# Mutating a helical minibinder against an ArsR-type protein

The target was an HTH ArsR-type domain-containing protein from Bacillota. Its binding site was mostly helical, with leucine, isoleucine, valine and methionine side chains lying among polar and charged ones.

Target sequence: MNKQEQLNVIKEDFINCQKVLLAIGDETRQAILLVLMETECQTGLRVGKITKQTHLSRPAVSHHLKILREAGIILMRKEGTKNFYYVDVRTKLGLLKNLVLDIEKLMQNFY

Starting minibinder, 86 residues: SKKEEVKEIVKEEKEIARSIASMIESEKVEEELERTESILDRAAKIIIEKGLFGPGYKKVLGILGMAPHLILYAVVHEEKEKKKKQ

Backbone model:
Amino acid sequence: MNKQEQLNVIKEDFINCQKVLLAIGDETRQAILLVLMETECQTGLRVGKITKQTHLSRPAVSHHLKILREAGIILMRKEGTKNFYYVDVRTKLGLLKNLVLDIEKLMQNFY
Amino acid sequence: SKKEEVKEIVKEEKEIARSIASMIESEKVEEELERTESILDRAAKIIIEKGLFGPGYKKVLGILGMAPHLILYAVVHEEKEKKKKQ
Repeated sequence: MNKQEQLNVIKEDFINCQKVLLAIGDETRQAILLVLMETECQTGLRVGKITKQTHLSRPAVSHHLKILREAGIILMRKEGTKNFYYVDVRTKLGLLKNLVLDIEKLMQNFY
Repeated sequence: SKKEEVKEIVKEEKEIARSIASMIESEKVEEELERTESILDRAAKIIIEKGLFGPGYKKVLGILGMAPHLILYAVVHEEKEKKKKQ
């Protein structure tokens, strides 16, 4: 009964995070995000650098960056003709934090 | 074995979290690192002892690692911005 109420809260968190969860649930996109998180915040990396560090093809990296941008996880800034991609530390993470904290509470109550 | 594989995944995820946290010395970052490691340990316990998630346990561990890593990275950024303004 109390467990079911907690599961319902987590269900709503999943619904609110659905686009983000789909974006981060892929092993390739996780590898790209890890590379981006190795740099100083908001510096960003170009596709060519990400390709080299992940050992992925340029079309694959570009495809996955588009998905991450559409989910609101990363941003792109331009310097002339150069595009730099970096993790967006200000948006969508509040919803993700709610999910993580609610999962932690569920685990504490039953483990 | 599944148990050893889960433990190795958790070890790798913790190493990533520690690398992120090492970008700055901050009590707030250390608190968030401890939360991240606790979530990974509890998830591993559930997977090993309860068999939850079946063959999908690797996917679950990937998400439960990446989400806290992103949050920890954001806290590092906040703490670095505070130091720049000092």

All structures and binding effects here were computed, and confirming them would take experiments.

At the start, the binder's third helix made most of the contacts, while its second helix met the target's C-terminal region. Each variant was made from, and compared with, the current lead, meaning the best design up to that point.

## Variant 1: Arg42Lys and His69Tyr

Arg42Lys with His69Tyr was predicted to bind far worse than the starting design. In binder helix 2, Arg42 had rested against target Met107 and Gln108, whereas lysine kept only Met107. In helix 3, tyrosine pressed against target Leu34 and Met37, which His69 had only grazed. Preserving the charge and adding contact were evidently not enough, though either mutation could have caused the loss.

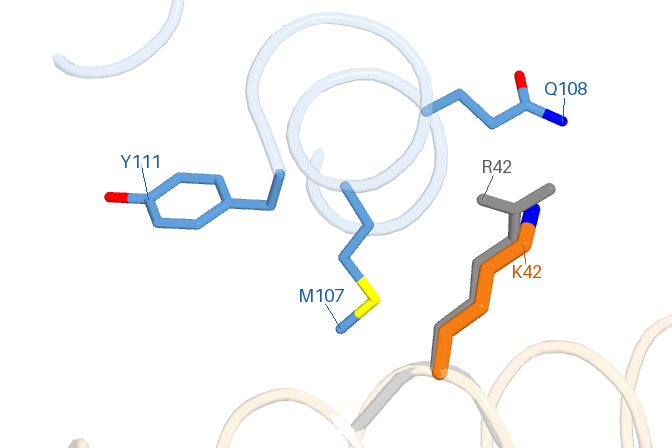
Arg42Lys beside target Met107, Gln108 and Tyr111, with the old side chain gray, the new one orange and target residues blue. Each close-up shows one of several predicted models, with close polar atoms joined by dashes; the text follows the consensus of the predictions, so the two can differ.

## Variant 2: Arg42Leu and Met66Arg

Combining Arg42Leu and Met66Arg made binding much less likely, by the model, and no reliable bound arrangement emerged. Binder Met66, in helix 3, had nestled among target Ile24, Gln30, Leu33, Leu34 and Met37. Burying a charge in that largely nonpolar patch was probably costly, although replacing Arg42 may also have contributed.

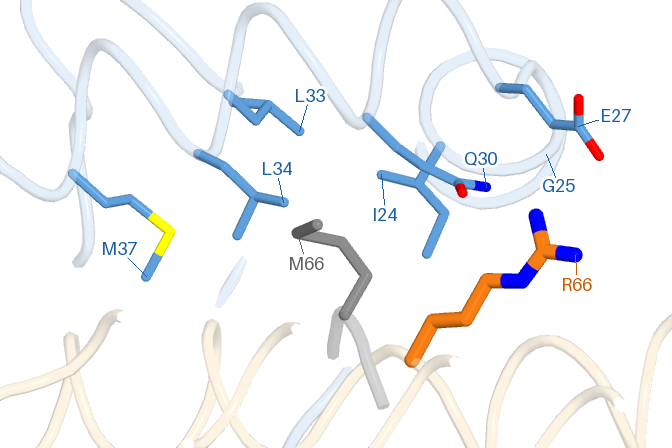
Met66Arg among target Ile24, Gln30, Leu33, Leu34 and Met37.

## Variant 3: Met23Gln and Ile71Leu

Met23Gln and Ile71Leu were predicted to be tolerated, with no real gain, and were not kept. In binder helix 1, Met23 had only brushed the target, while glutamine hydrogen-bonded to the backbone of target Met37 and touched Glu40. Leu71, similar in size and character to isoleucine, preserved the helix 3 contacts with target Lys97 and Val100. Losses elsewhere, including binder Tyr73's hydrogen bond to target Cys41, may have offset any benefit.

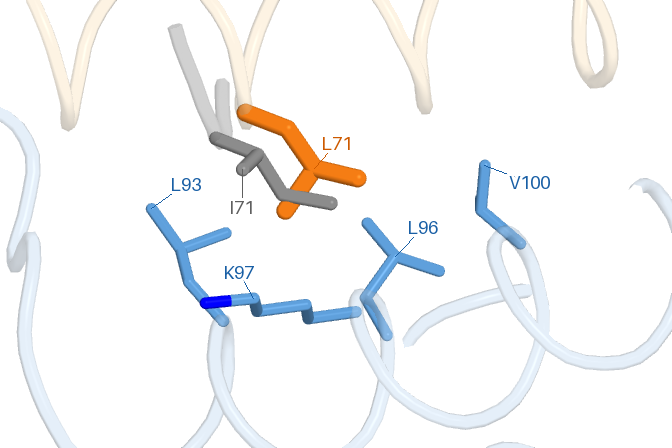
Ile71Leu next to target Leu93, Leu96, Lys97 and Val100.

## Variant 4: Met23His and Ala67Phe

The modelled interaction got weaker with Met23His and Ala67Phe. His23 hydrogen-bonded to the backbone of target Glu38. In helix 3, Ala67 had contacted target Leu96, and phenylalanine also reached Leu21 and Val100. However, binder Lys59 lost target Gly25 and binder Met66 lost target Ile24, so the rigid ring may have filled space at its neighbors' expense.

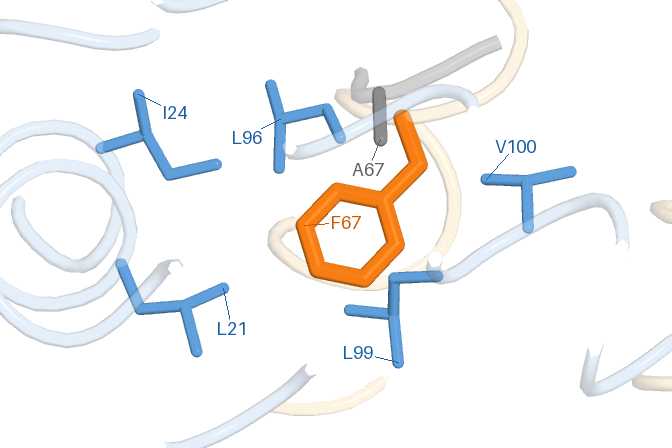
Ala67Phe facing target Leu21, Ile24, Leu96, Leu99 and Val100.

## Variant 5: Gly62Ser and His69Tyr

The design carrying Gly62Ser and His69Tyr was predicted to bind worse. Serine turned a glancing contact between helix 3 and target Gln30 into a hydrogen bond. Tyr69 again lay against target Leu34 and Met37, while binder Met66 lost its contact with Met37. Both tyrosine variants had now fared poorly, suggesting that the ring crowded this spot, but it was never tested alone.

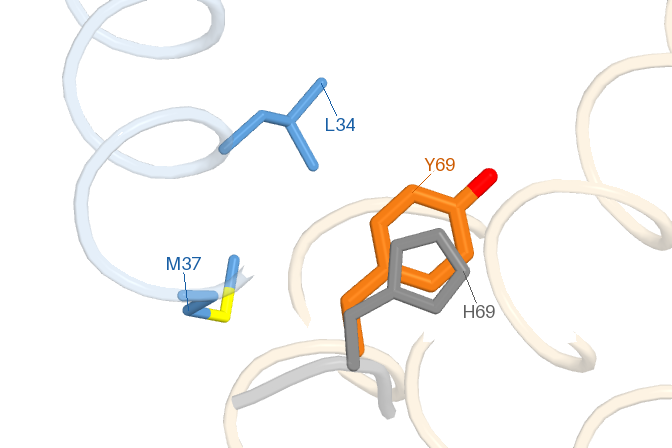
His69Tyr alongside target Leu34 and Met37.

## Variant 6: Lys50Leu and Gly62Leu

Together, Lys50Leu and Gly62Leu were predicted to be damaging. Lys50, in helix 2, had made no lasting contact, and leucine only skimmed target Tyr111. Leu62 leaned on target Glu27 and Gln30, with a hydrogen bond from its backbone to the latter. Covering polar groups with hydrocarbon can cost them favorable interactions with water, which might explain why more contact did not help.

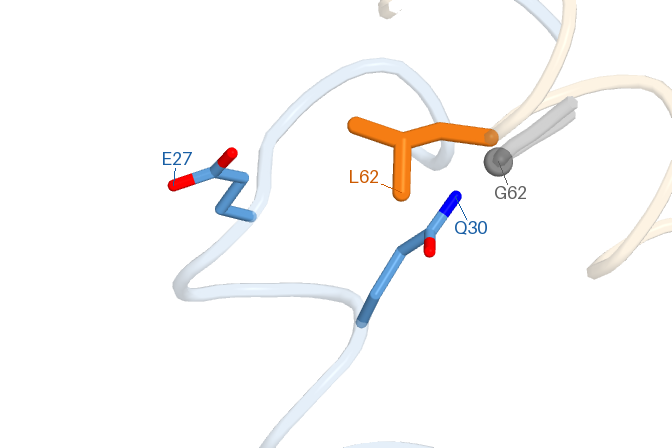
Gly62Leu near target Glu27 and Gln30.

## Variant 7: Met66Trp and Tyr73Asn

With Met66Trp and Tyr73Asn, the model found binding far less likely and could not place the binder with confidence. Tryptophan may have been too bulky for the patch that flexible Met66 had fitted. Further along helix 3, Tyr73 had contacted target Met37, Cys41, Val87 and Val89 and hydrogen-bonded to the backbone at Thr39 and Cys41. Asparagine probably lacked the reach to replace it.

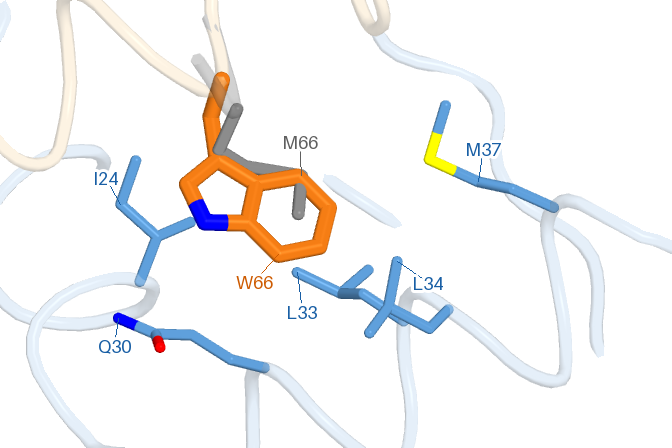
Met66Trp with target Ile24, Gln30, Leu33, Leu34 and Met37.

## Variant 8: Ile39Ala and Arg42Phe

Ile39Ala plus Arg42Phe, both in helix 2, greatly weakened the modelled interaction. Alanine gave up Ile39's contact with target Glu104, and Phe42 retained target Met107 but lost Gln108. Binder Tyr73 also came away from target Cys41. Helix 2 seemed to need side chains that could reach the target and suit its polar edge.

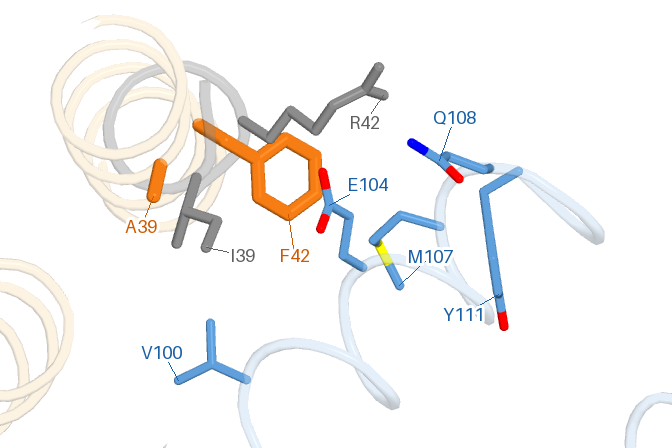
Arg42Phe and Ile39Ala opposite target Glu104, Met107, Gln108 and Tyr111.

## Variant 9: Pro68Trp and His69Arg

Predicted binding worsened with Pro68Trp and His69Arg, adjacent mutations in helix 3. Despite its size, tryptophan found only the partner proline already had, target Val100. Arg69 settled against target Leu34, bringing a charged side chain to a nonpolar one. That mismatch may have mattered, but the contacts offered no clear explanation.

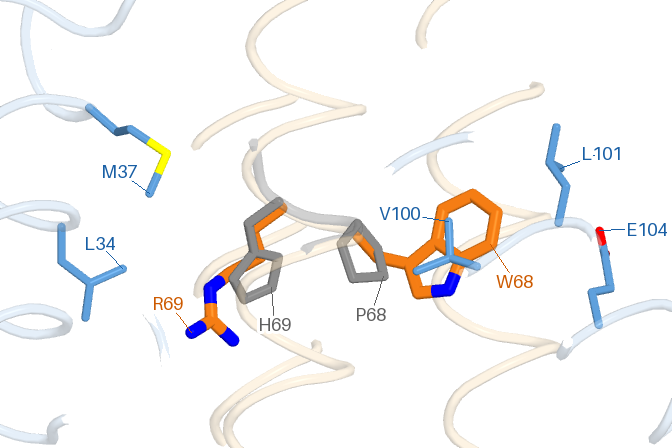
Pro68Trp and His69Arg with target Leu34, Met37 and Val100.

## Variant 10: Lys50Ile and Ile71Glu

Lys50Ile with Ile71Glu was predicted to be severely damaging, and the complex could not be modelled reliably. Since Lys50 had no steady partner, suspicion fell mainly on Glu71. Isoleucine had lain against target Lys97 and Val100, and even a nearby lysine was unlikely to repay the cost of burying a carboxylate there.

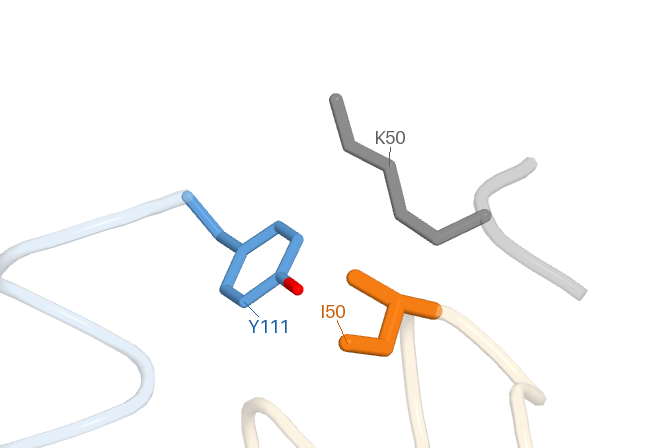
Lys50Ile near target Tyr111, with the variant superimposed on the current lead's pose.

## Variant 11: Met23Gln and His77Gln

Met23Gln paired with His77Gln was predicted to bind far better, and it replaced the starting design as the current lead. Gln23 again hydrogen-bonded to the backbone of target Met37. In helix 3, His77 had touched target Cys41, Gln42 and Val89, whereas glutamine made no persistent contact. Binder Leu70 gained target Ile73, Val89 and Leu96, although binder Ala67 lost Leu96 and binder Tyr73 lost Cys41.

Removing the histidine may have let helix 3 settle differently against the nonpolar surface. Met23Gln had brought no gain alongside Ile71Leu, which pointed toward His77Gln or the combination, but neither mutation was isolated.

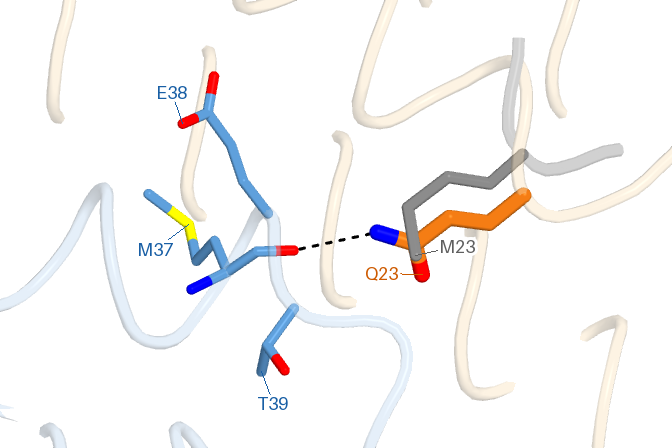
Met23Gln beside target Met37, Glu38 and Thr39.

## Variant 12: Ala67Leu and His69Val

Adding Ala67Leu and His69Val strengthened the modelled interaction, so both joined the two glutamines in the current lead. Ala67 had been only lightly touching target Ile24, Leu96 and Val100, while leucine fitted against Leu21, Ile24 and Leu99. Val69 made firmer contact with target Met37 than histidine had, though binder Pro68 and Leu70 lost some packing. Leucine plausibly filled a hydrophobic hollow with less disruption than phenylalanine, but valine may have shared the credit.

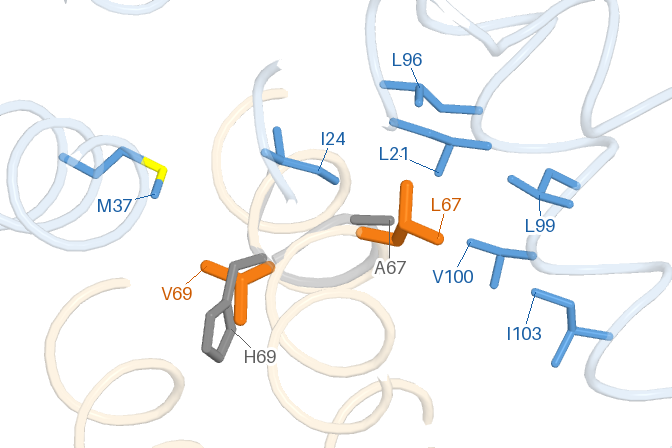
Ala67Leu and His69Val with target Leu21, Ile24, Met37 and Leu99.

## Variant 13: Arg42Lys and Leu67Ala

By the model, Arg42Lys and the reversion Leu67Ala left the design less likely to bind than the current lead. Alanine gave up target Leu21 and Leu99 and scarcely reached Ile24. Lys42 kept target Met107 but traded Gln108 for Tyr111. The result was consistent with a useful role for Leu67, although Arg42Lys had also appeared in an unfavorable variant before.

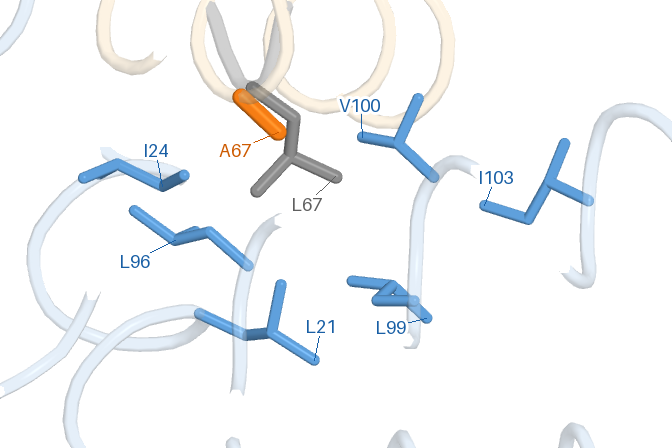
Leu67Ala facing target Leu21, Ile24, Leu96, Leu99 and Val100.

## Variant 14: Pro68Leu and Ala74Lys

Pro68Leu and Ala74Lys left predicted binding essentially unchanged, and the current lead stayed. Leu68 firmed up a faint contact with target Val100. In helix 3, Lys74 kept alanine's contact with target Leu93 and added packing and a backbone hydrogen bond at target Val89. These gains may have been balanced by losses, as binder Ile63 slipped off target Ile24 and binder Leu64 off target Ile103.

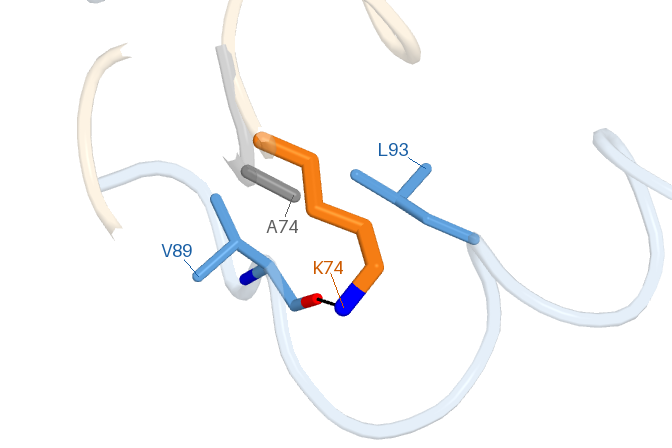
Ala74Lys next to target Val89 and Leu93.

## Variant 15: Gln23Met and Leu67Glu

The variant with Gln23Met and Leu67Glu was predicted to bind much worse, with no dependable binding mode. Methionine could not make glutamine's side-chain hydrogen bond to target Met37, but the starting design had docked without it. The likelier cause was therefore Glu67, which put a charge where leucine had met target Leu21, Ile24 and Leu99.

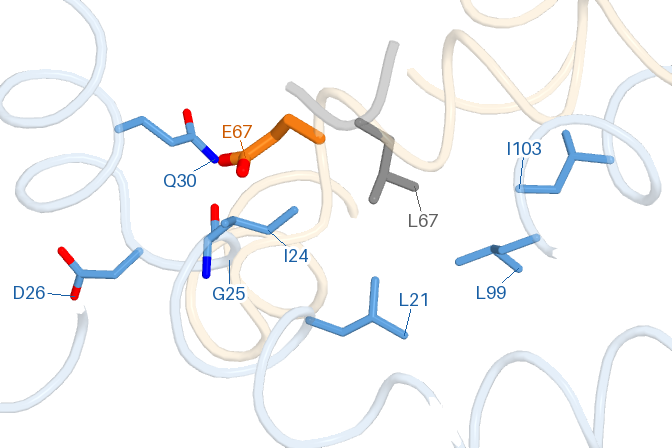
Leu67Glu among target Leu21, Ile24 and Leu99, with the variant overlaid on the current lead's pose.

## Variant 16: Val69Leu and Ala74Gln

Val69Leu and Ala74Gln were predicted to be tolerated without advantage, and were not carried forward. Leu69 contacted target Met37, as valine had. Gln74 kept target Leu93, reached Val89 and Arg90, and hydrogen-bonded to the Val89 backbone. Meanwhile, binder Gln23 lost its hydrogen bond to target Met37 and its contact with Glu40, so one polar interaction may simply have replaced another.

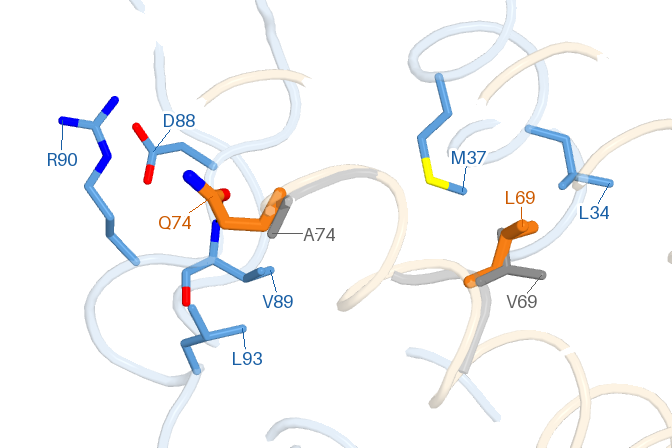
Ala74Gln and Val69Leu with target Met37, Val89, Arg90 and Leu93.

## The final design

The best design was variant 12, carrying Met23Gln, Ala67Leu, His69Val and His77Gln. It was predicted to bind far better than the start, with a confidently modelled interface.

Final sequence: SKKEEVKEIVKEEKEIARSIASQIESEKVEEELERTESILDRAAKIIIEKGLFGPGYKKVLGILGMLPVLILYAVVQEEKEKKKKQ

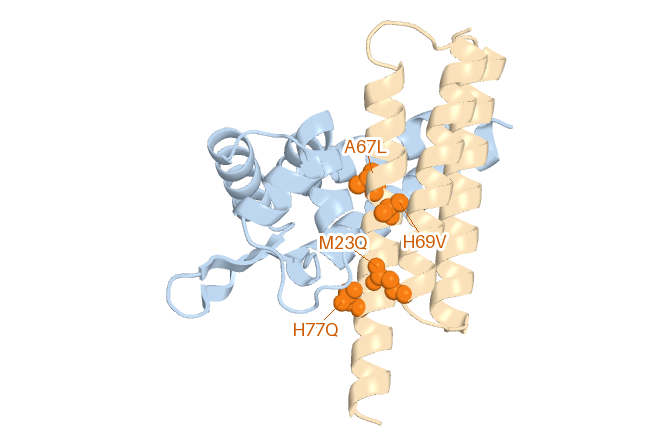
The final complex, with the target pale blue, the binder pale orange and the side chains that differ from the start as orange spheres.

## What the predictions favored

Because mutations came in pairs, these preferences were inferences. The predictions favored medium-sized nonpolar side chains along binder helix 3: Met66 against target Ile24, Leu33 and Leu34; Leu67 against target Leu21, Ile24 and Leu99; and isoleucine or leucine at 71 against target Lys97 and Val100. Valine or leucine at binder position 69 covered target Met37, together with binder Leu70 and Tyr73.

On helix 2, the best design retained Ile39 and Arg42 against target Met107, and Arg35 in a salt bridge with target Glu104. At the edges, glutamines at binder positions 23 and 77 were favored as a pair, while position 74 accepted long polar residues without net gain.

The predictions argued against charges at binder positions 66, 67 and 71, large aromatics at 66 through 69, and replacing Arg42 or Gly62. Extra hydrogen bonds did not reliably help, and the most consistent pattern was a preference for aliphatic side chains sized to the target's nonpolar surface.